Interviewer: The target is antibiotic biosynthesis monooxygenase from Microbispora: MLAVIRYSVPGARTEEFATQARAILDLLAAQPGYLRGRLGRAVDEPALWALVSEWEGAGHYRRALSAARMEMYPLMTLMINEPGAFEEVYTPPGAGVNAGTTGSGTTGRGTTGKA

The starting minibinder is: HSKAYYARLMKREIEELEAQYEKAKPKMSEKEQEEFRGKIEMQKTFLRPFKENASNDPDELRMDAEDFRERYDEIMEGLKKVDRR

Computed backbone of the complex, before any changes:
Amino acid sequence: MLAVIRYSVPGARTEEFATQARAILDLLAAQPGYLRGRLGRAVDEPALWALVSEWEGAGHYRRALSAARMEMYPLMTLMINEPGAFEEVYTPPGAGVNAGTTGSGTTGRGTTGKA
Amino acid sequence: HSKAYYARLMKREIEELEAQYEKAKPKMSEKEQEEFRGKIEMQKTFLRPFKENASNDPDELRMDAEDFRERYDEIMEGLKKVDRR
């Protein structure tokens, strides 16, 4: 499950926002079902930021947001109101899979596919 | 309970939060107004999944509804404390 939160950040709040957004991502990274995350800034629009994360499921993501709510509340008025939760439709095969390399392919090496 | 049941409940709860926010607003500082506005806006982002993209798994629905209600209770209690000043 893929998540994208977009923020429109006034220039005067840039440093404060970056500090707050990093703290949020760190807290999300400690939650059950977290897979990976990134905080990014648009290359062509300095006010536009994106907090991107990946989760085992939509429920994991929702509960993680709730767990981080105290840190997220100050930034909600900056959040762009767009859909931010995506189910994964396709991931390219084979990246990082090496026959004969021990311990590689930790993701997807399970006995069953994801539900 | 169904997704439709939870969606209706959550929409009503958001409406109640908005009404209590407006009632308490004259007693809030600018900082308090921004804080409670942020909390209410976050609640609104959780409503959309129940209407369109929510899981059909009863356990997931229940967990999400419990989380939603916990946040609702916290926000509402905070707004009522301000209103009682």

All structures and outcomes here are computed, not measured.

What is the verdict on D64W, in binder helix 3: tighter, looser or the same binding?

Designer: Looser, by prediction. Asp64 forms a salt bridge with target Arg62, which neutral tryptophan cannot do. The variant has no reliable modelled placement, so that explanation is an inference.

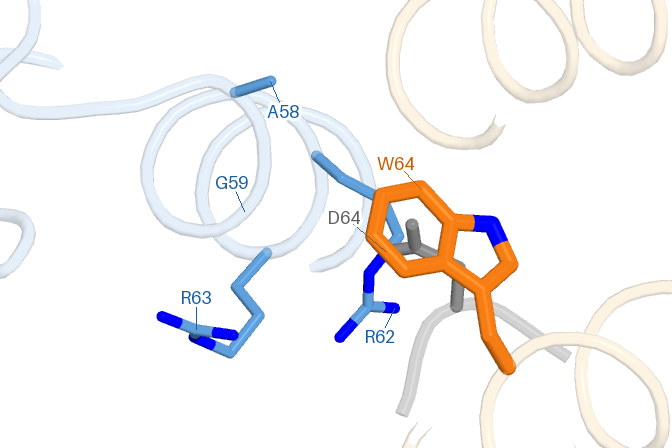
D64W near target Arg62 and Arg63, with the old side chain gray, the new one orange and target residues blue. Here and below, any dashes link polar atoms that lie close in one sampled model; the description keeps to bonds found in a majority of the models.

Interviewer: Does E41N, in helix 2, bind less or more avidly than the baseline?

Designer: About equally, as modelled. Asn41 keeps the contact with target Met76, hydrogen-bonds to its backbone and reaches Met79. However, the binder shifts and its Thr45 trades Met79 for other partners, so the changes may cancel.

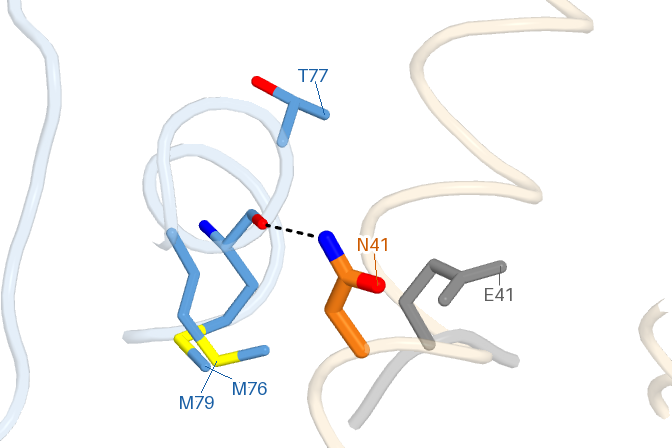
E41N beside target Met76, Thr77 and Met79.

Interviewer: Gain, loss or no change from K39E/E60D?

Designer: A large predicted loss. In helix 2, Lys39 rests against target Tyr73, while Glu60 in helix 3 only grazes target Arg62. The charge reversal seems the likelier cause, but the replacements come together and the variant cannot be placed reliably.

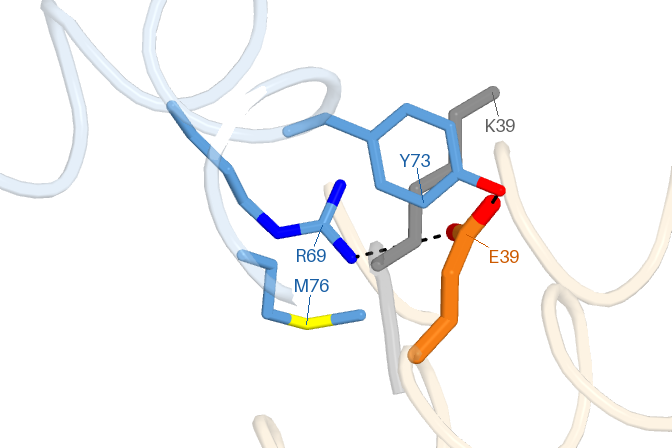
K39E near target Arg69, Tyr73 and Met76.

Interviewer: Is binding diminished by M42F, in helix 2?

Designer: No, it is predicted to be greatly enhanced, and this becomes the baseline. Phe42 keeps methionine's contacts with target Leu65, Arg69, Met72, Tyr73 and Met76 and adds Ser66, which also gains a hydrogen bond from binder Asp67. The rigid ring probably fills this largely hydrophobic patch better.

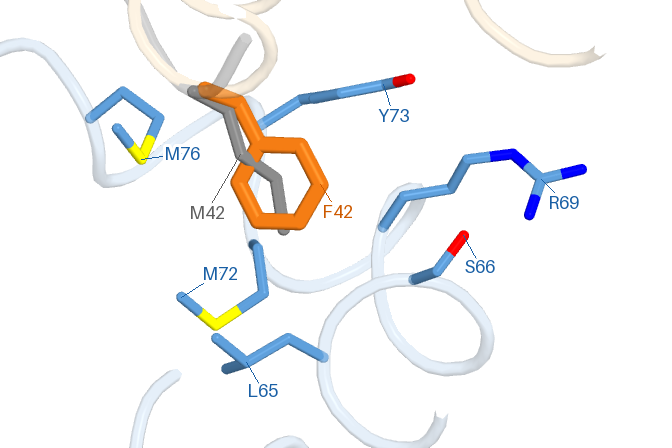
M42F among target Leu65, Ser66, Arg69, Met72, Tyr73 and Met76.

Interviewer: Your verdict on M63E, in helix 3: tighter, looser or the same?

Designer: About the same in the prediction, so Met63 stays. Both side chains lie against target Arg63, and glutamate adds a salt bridge. The cost of drawing charges out of water may offset their attraction.

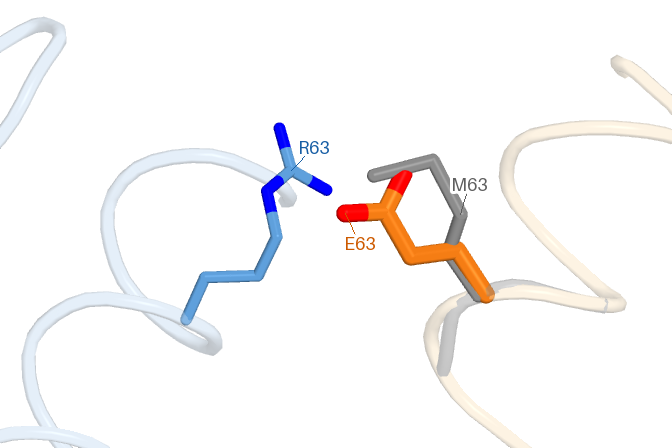
M63E beside target Arg63.

Interviewer: Does the F46W/D64W variant bind less or more avidly?

Designer: Far less avidly, as computed. Trp46 in helix 2 meets the same target residues as phenylalanine: Arg62, Leu65 and Ser66. Trp64 touches Arg62 but gives up salt bridges to it and Arg63, and binder Glu60 loses its bridge too. Lost charge pairing probably contributes, though Trp46's share is unknown.

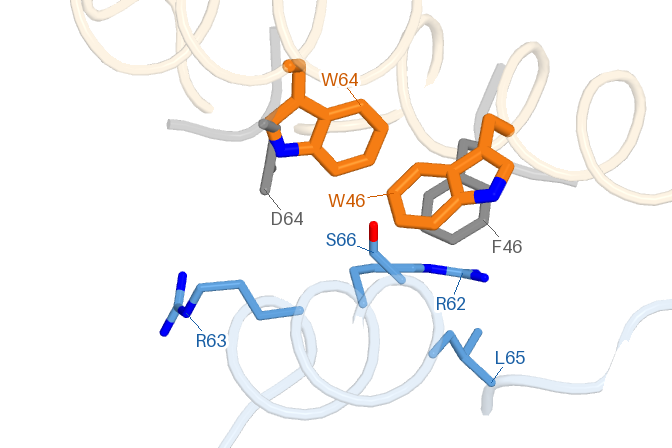
F46W/D64W with target Arg62, Arg63, Leu65 and Ser66.

Interviewer: Gain, loss or no change from R71T/E74R, in helix 3?

Designer: A large computed loss. Thr71 still touches target Arg69 but lacks arginine's hydrogen bond to target Ser66. Arg74 gives up glutamate's salt bridge to Arg69 and finds no lasting partner. Either could matter, and a new bridge from binder Asp67 apparently cannot compensate.

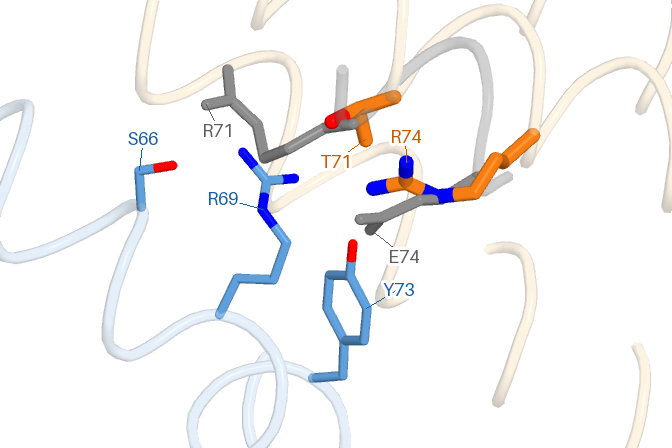
R71T/E74R near target Ser66, Arg69 and Tyr73.

Interviewer: Is binding diminished in the P49A/E70D variant?

Designer: No, predicted binding is about level, and the baseline stands. Ala49 in helix 2 touches target Arg62 as proline does. The shorter Asp70 loses its salt bridge to target Arg69, as does binder Glu74, but new helix 2 contacts may balance that.

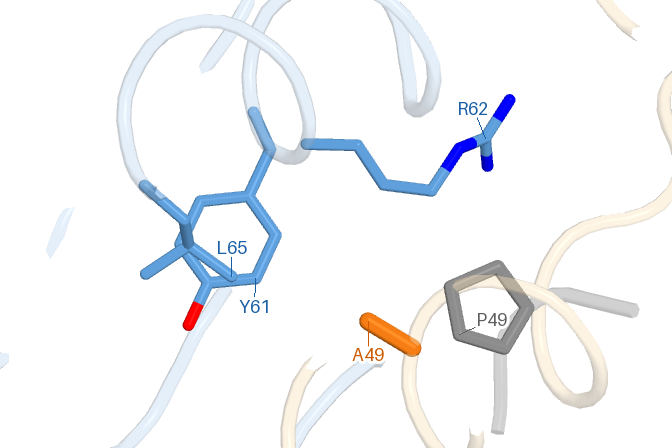
P49A near target Tyr61, Arg62 and Leu65, with the old binder overlaid on the new pose.

Interviewer: And P49L: tighter, looser or the same?

Designer: Tighter, by prediction, and it joins the baseline. Leu49 keeps target Arg62 and reaches Tyr61, whose ring plausibly suits a longer hydrophobic side chain. Removing proline may also steady the helix. Elsewhere, binder Arg48 gains a hydrogen bond to target Asn81.

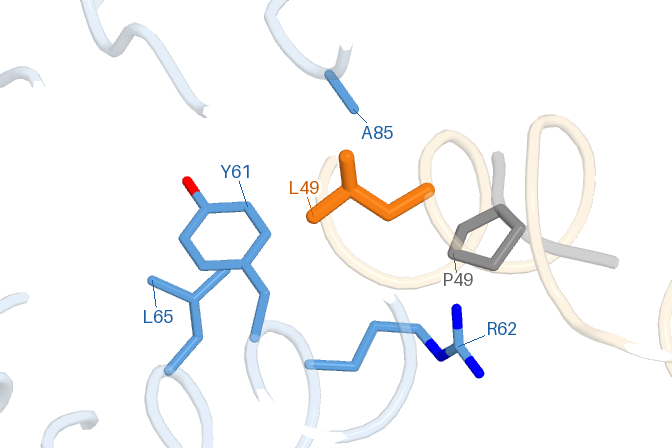
P49L near target Tyr61, Arg62 and Leu65, with the old binder overlaid on the new pose.

Interviewer: Does K39Y/L49A bind less or more avidly than that baseline?

Designer: Far less avidly, as modelled. Tyr39 still meets target Tyr73, and Ala49 still meets target Tyr61 and Arg62, though alanine offers less surface. Binder Arg71 also loses its hydrogen bond to target Ser66. The two replacements' effects cannot be separated.

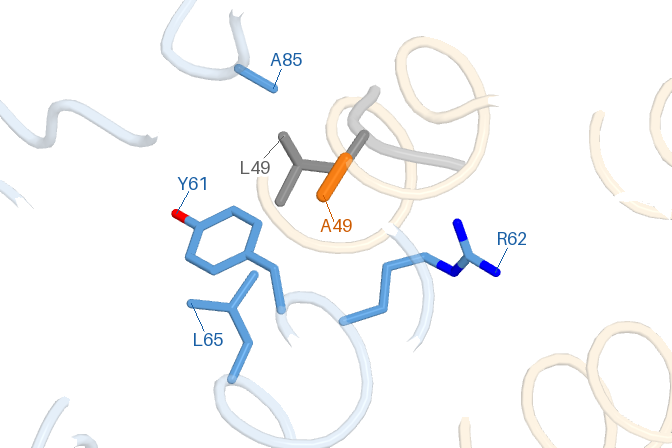
L49A with target Tyr61, Arg62, Leu65 and Ala85.

Interviewer: Gain, loss or no change from D64W on the present baseline?

Designer: A predicted loss. Tryptophan leans on target Arg62 where aspartate forms a salt bridge. Binder Asp67 picks up a bridge to that arginine, but apparently cannot stand in for Asp64.

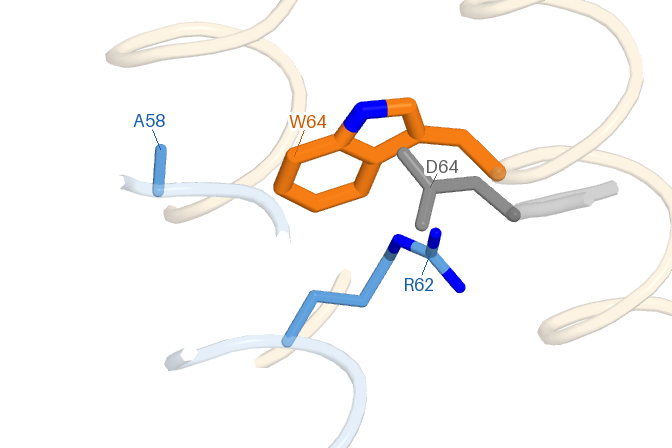
D64W beside target Ala58 and Arg62.

Interviewer: Is binding diminished by F50Y, in helix 2?

Designer: No, it is computed to be about unchanged, and Phe50 stays. Either ring only brushes target Arg62, so the added hydroxyl seems to have little to do.

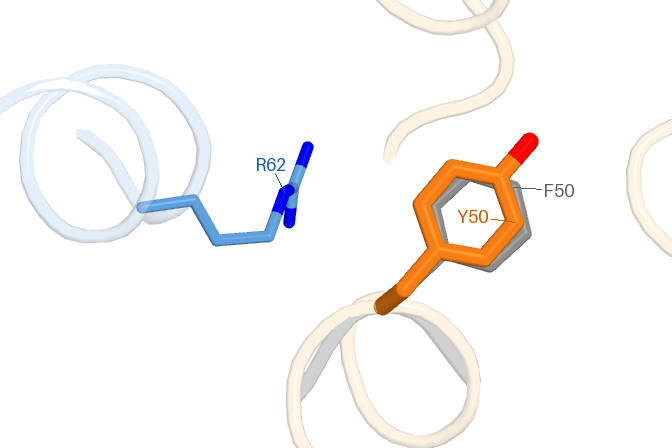
F50Y beside target Arg62.

Interviewer: What is the verdict on E41A?

Designer: About the same predicted binding, so it is not kept. Alanine settles against target Met76, which glutamate only skims, while binder Arg37 leaves target Thr77. The acid at position 41 appears dispensable.

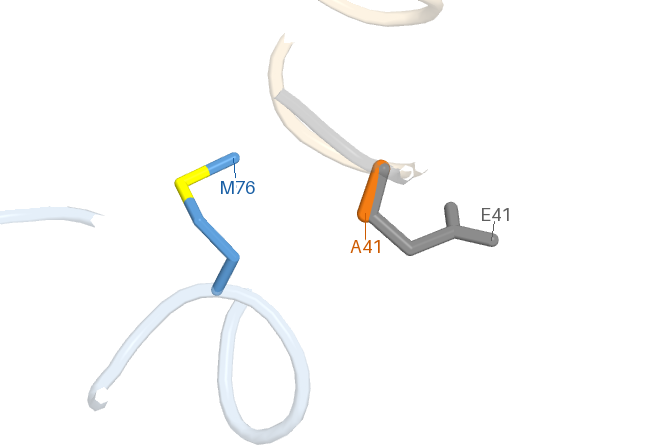
E41A beside target Met76.

Interviewer: Does E34N/K39H, in helix 2, bind less or more avidly?

Designer: Far less avidly, the prediction says. Asn34 loses only faint contacts with target Arg13 and Thr77. His39 keeps target Tyr73 and hydrogen-bonds to Arg69, but binder Phe42 and Phe46 lose Tyr73 and Arg62, respectively. Disturbed central packing may be the cause, though neither replacement is isolated.

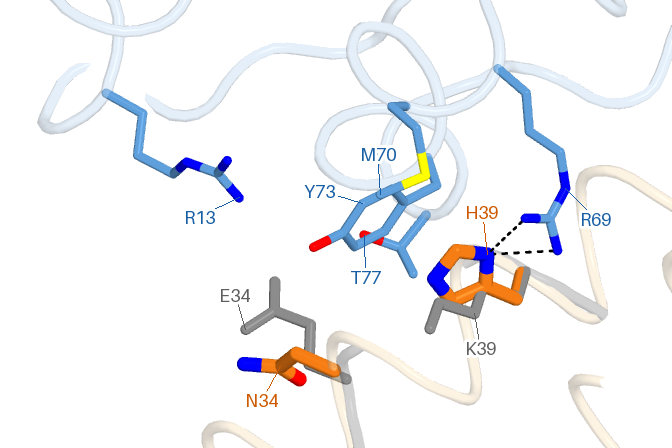
E34N/K39H with target Arg13, Arg69, Tyr73 and Thr77.

Interviewer: Gain, loss or no change from F46M?

Designer: A modelled loss. Methionine keeps target Arg62 and even adds Leu65, but binder Met63 leaves target Arg63 and binder Arg71 loses its hydrogen bond. Phenylalanine may support that arrangement better than a flexible chain.

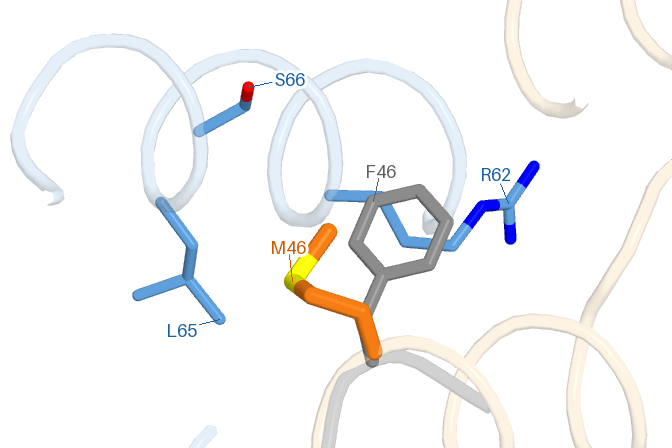
F46M near target Arg62, Leu65 and Ser66.

Interviewer: Is binding diminished in the E41P variant?

Designer: Yes, greatly, by prediction. Proline makes fuller contact with target Met76, but it lacks the backbone amide hydrogen a helix uses and may distort helix 2. Binder Arg71 also loses its bond to target Ser66 and sits near the like-charged target Arg69.

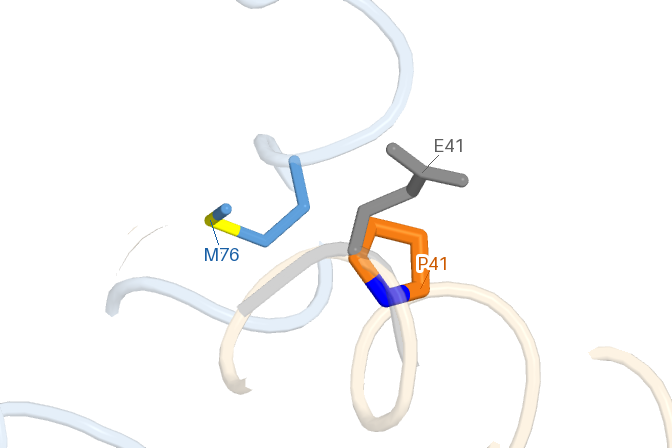
E41P beside target Met76.

Interviewer: Your verdict on K39E alone: tighter, looser or the same?

Designer: Far looser, as computed. Glutamate touches target Tyr73 just as lysine does, so that contact does not explain it. Binder Arg71 again loses target Ser66 and lies near Arg69. Since the tyrosine and histidine variants also fare badly, lysine's charge or long, flexible chain may matter here.

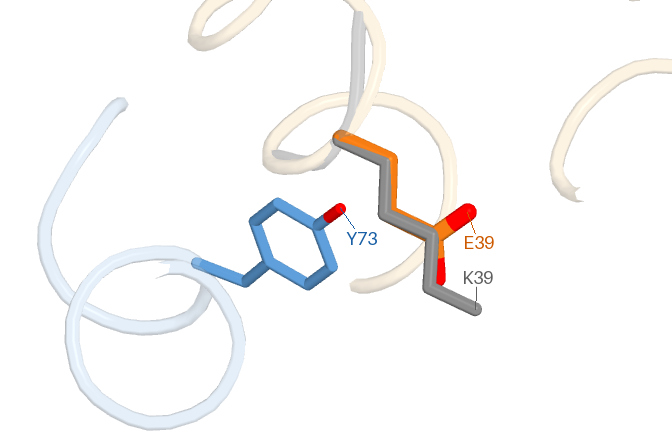
K39E beside target Tyr73, with the old binder overlaid on the new pose.

Interviewer: Does E41L/N53T, in helix 2, bind less or more avidly?

Designer: More avidly, by prediction, and both enter the baseline. Leu41 lies against target Met76 and Thr77, where glutamate hardly reaches Met76. Thr53 keeps asparagine's contact with target Ala58 and hydrogen bond to Arg62, which gains a salt bridge from binder Glu60. Added hydrophobic contact may help, but the credit belongs to the pair.

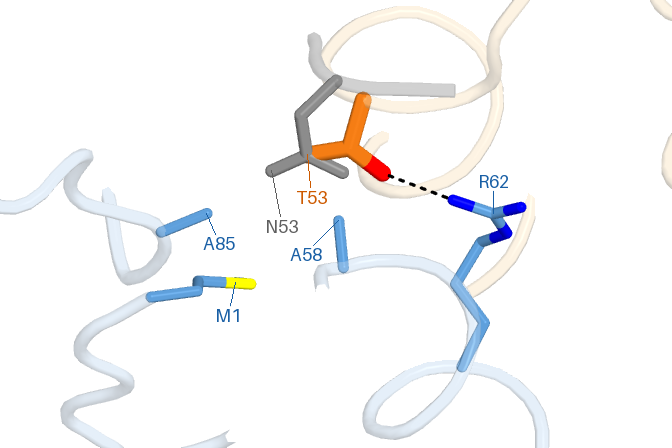
N53T with target Met1, Ala58, Arg62 and Ala85.

Interviewer: Gain, loss or no change from T45F, in helix 2?

Designer: Essentially no predicted change, so Thr45 stays. Threonine touches target Met79, and phenylalanine adds Ile5, Leu65 and Met76. The contacts do not explain why this broader packing brings no gain.

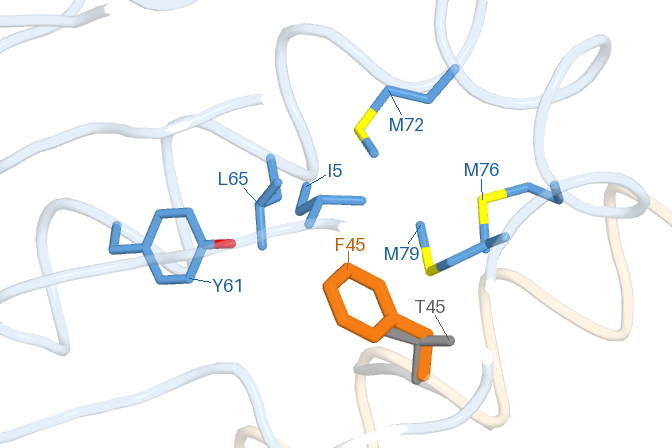
T45F among target Ile5, Leu65, Met76 and Met79.

Interviewer: Which design is best overall?

Designer: The E41L/M42F/P49L/N53T variant, which has a confidently modelled interface and is predicted to bind far better than the start: HSKAYYARLMKREIEELEAQYEKAKPKMSEKEQEEFRGKILFQKTFLRLFKETASNDPDELRMDAEDFRERYDEIMEGLKKVDRR

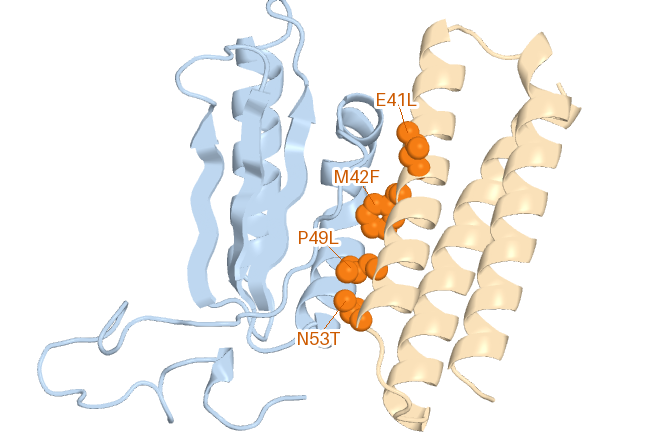
The final complex, with the target pale blue, the binder pale orange and side chains that differ from the start as orange spheres.

Interviewer: What does this target want from a binder?

Designer: The predictions favor hydrophobic side chains along helix 2, above all phenylalanine at 42 against target Leu65, Met72, Tyr73 and Met76. They also favor leucine at 49 against target Tyr61, and Leu41 together with Thr53. Binder Lys39 is best kept beside target Tyr73, and Phe46 beside target Arg62.

On helix 3 they favor polar partners, most clearly aspartate at 64 for target Arg62. Binder Arg71 and Glu74, which meet target Ser66 and Arg69, also look worth keeping, though they are only changed together.

They disfavor proline at 41, glutamate at 39, methionine at 46 and tryptophan at 64. An extra salt bridge at 63 or broader packing at 45 brings no clear predicted benefit, so added contacts alone are a poor guide.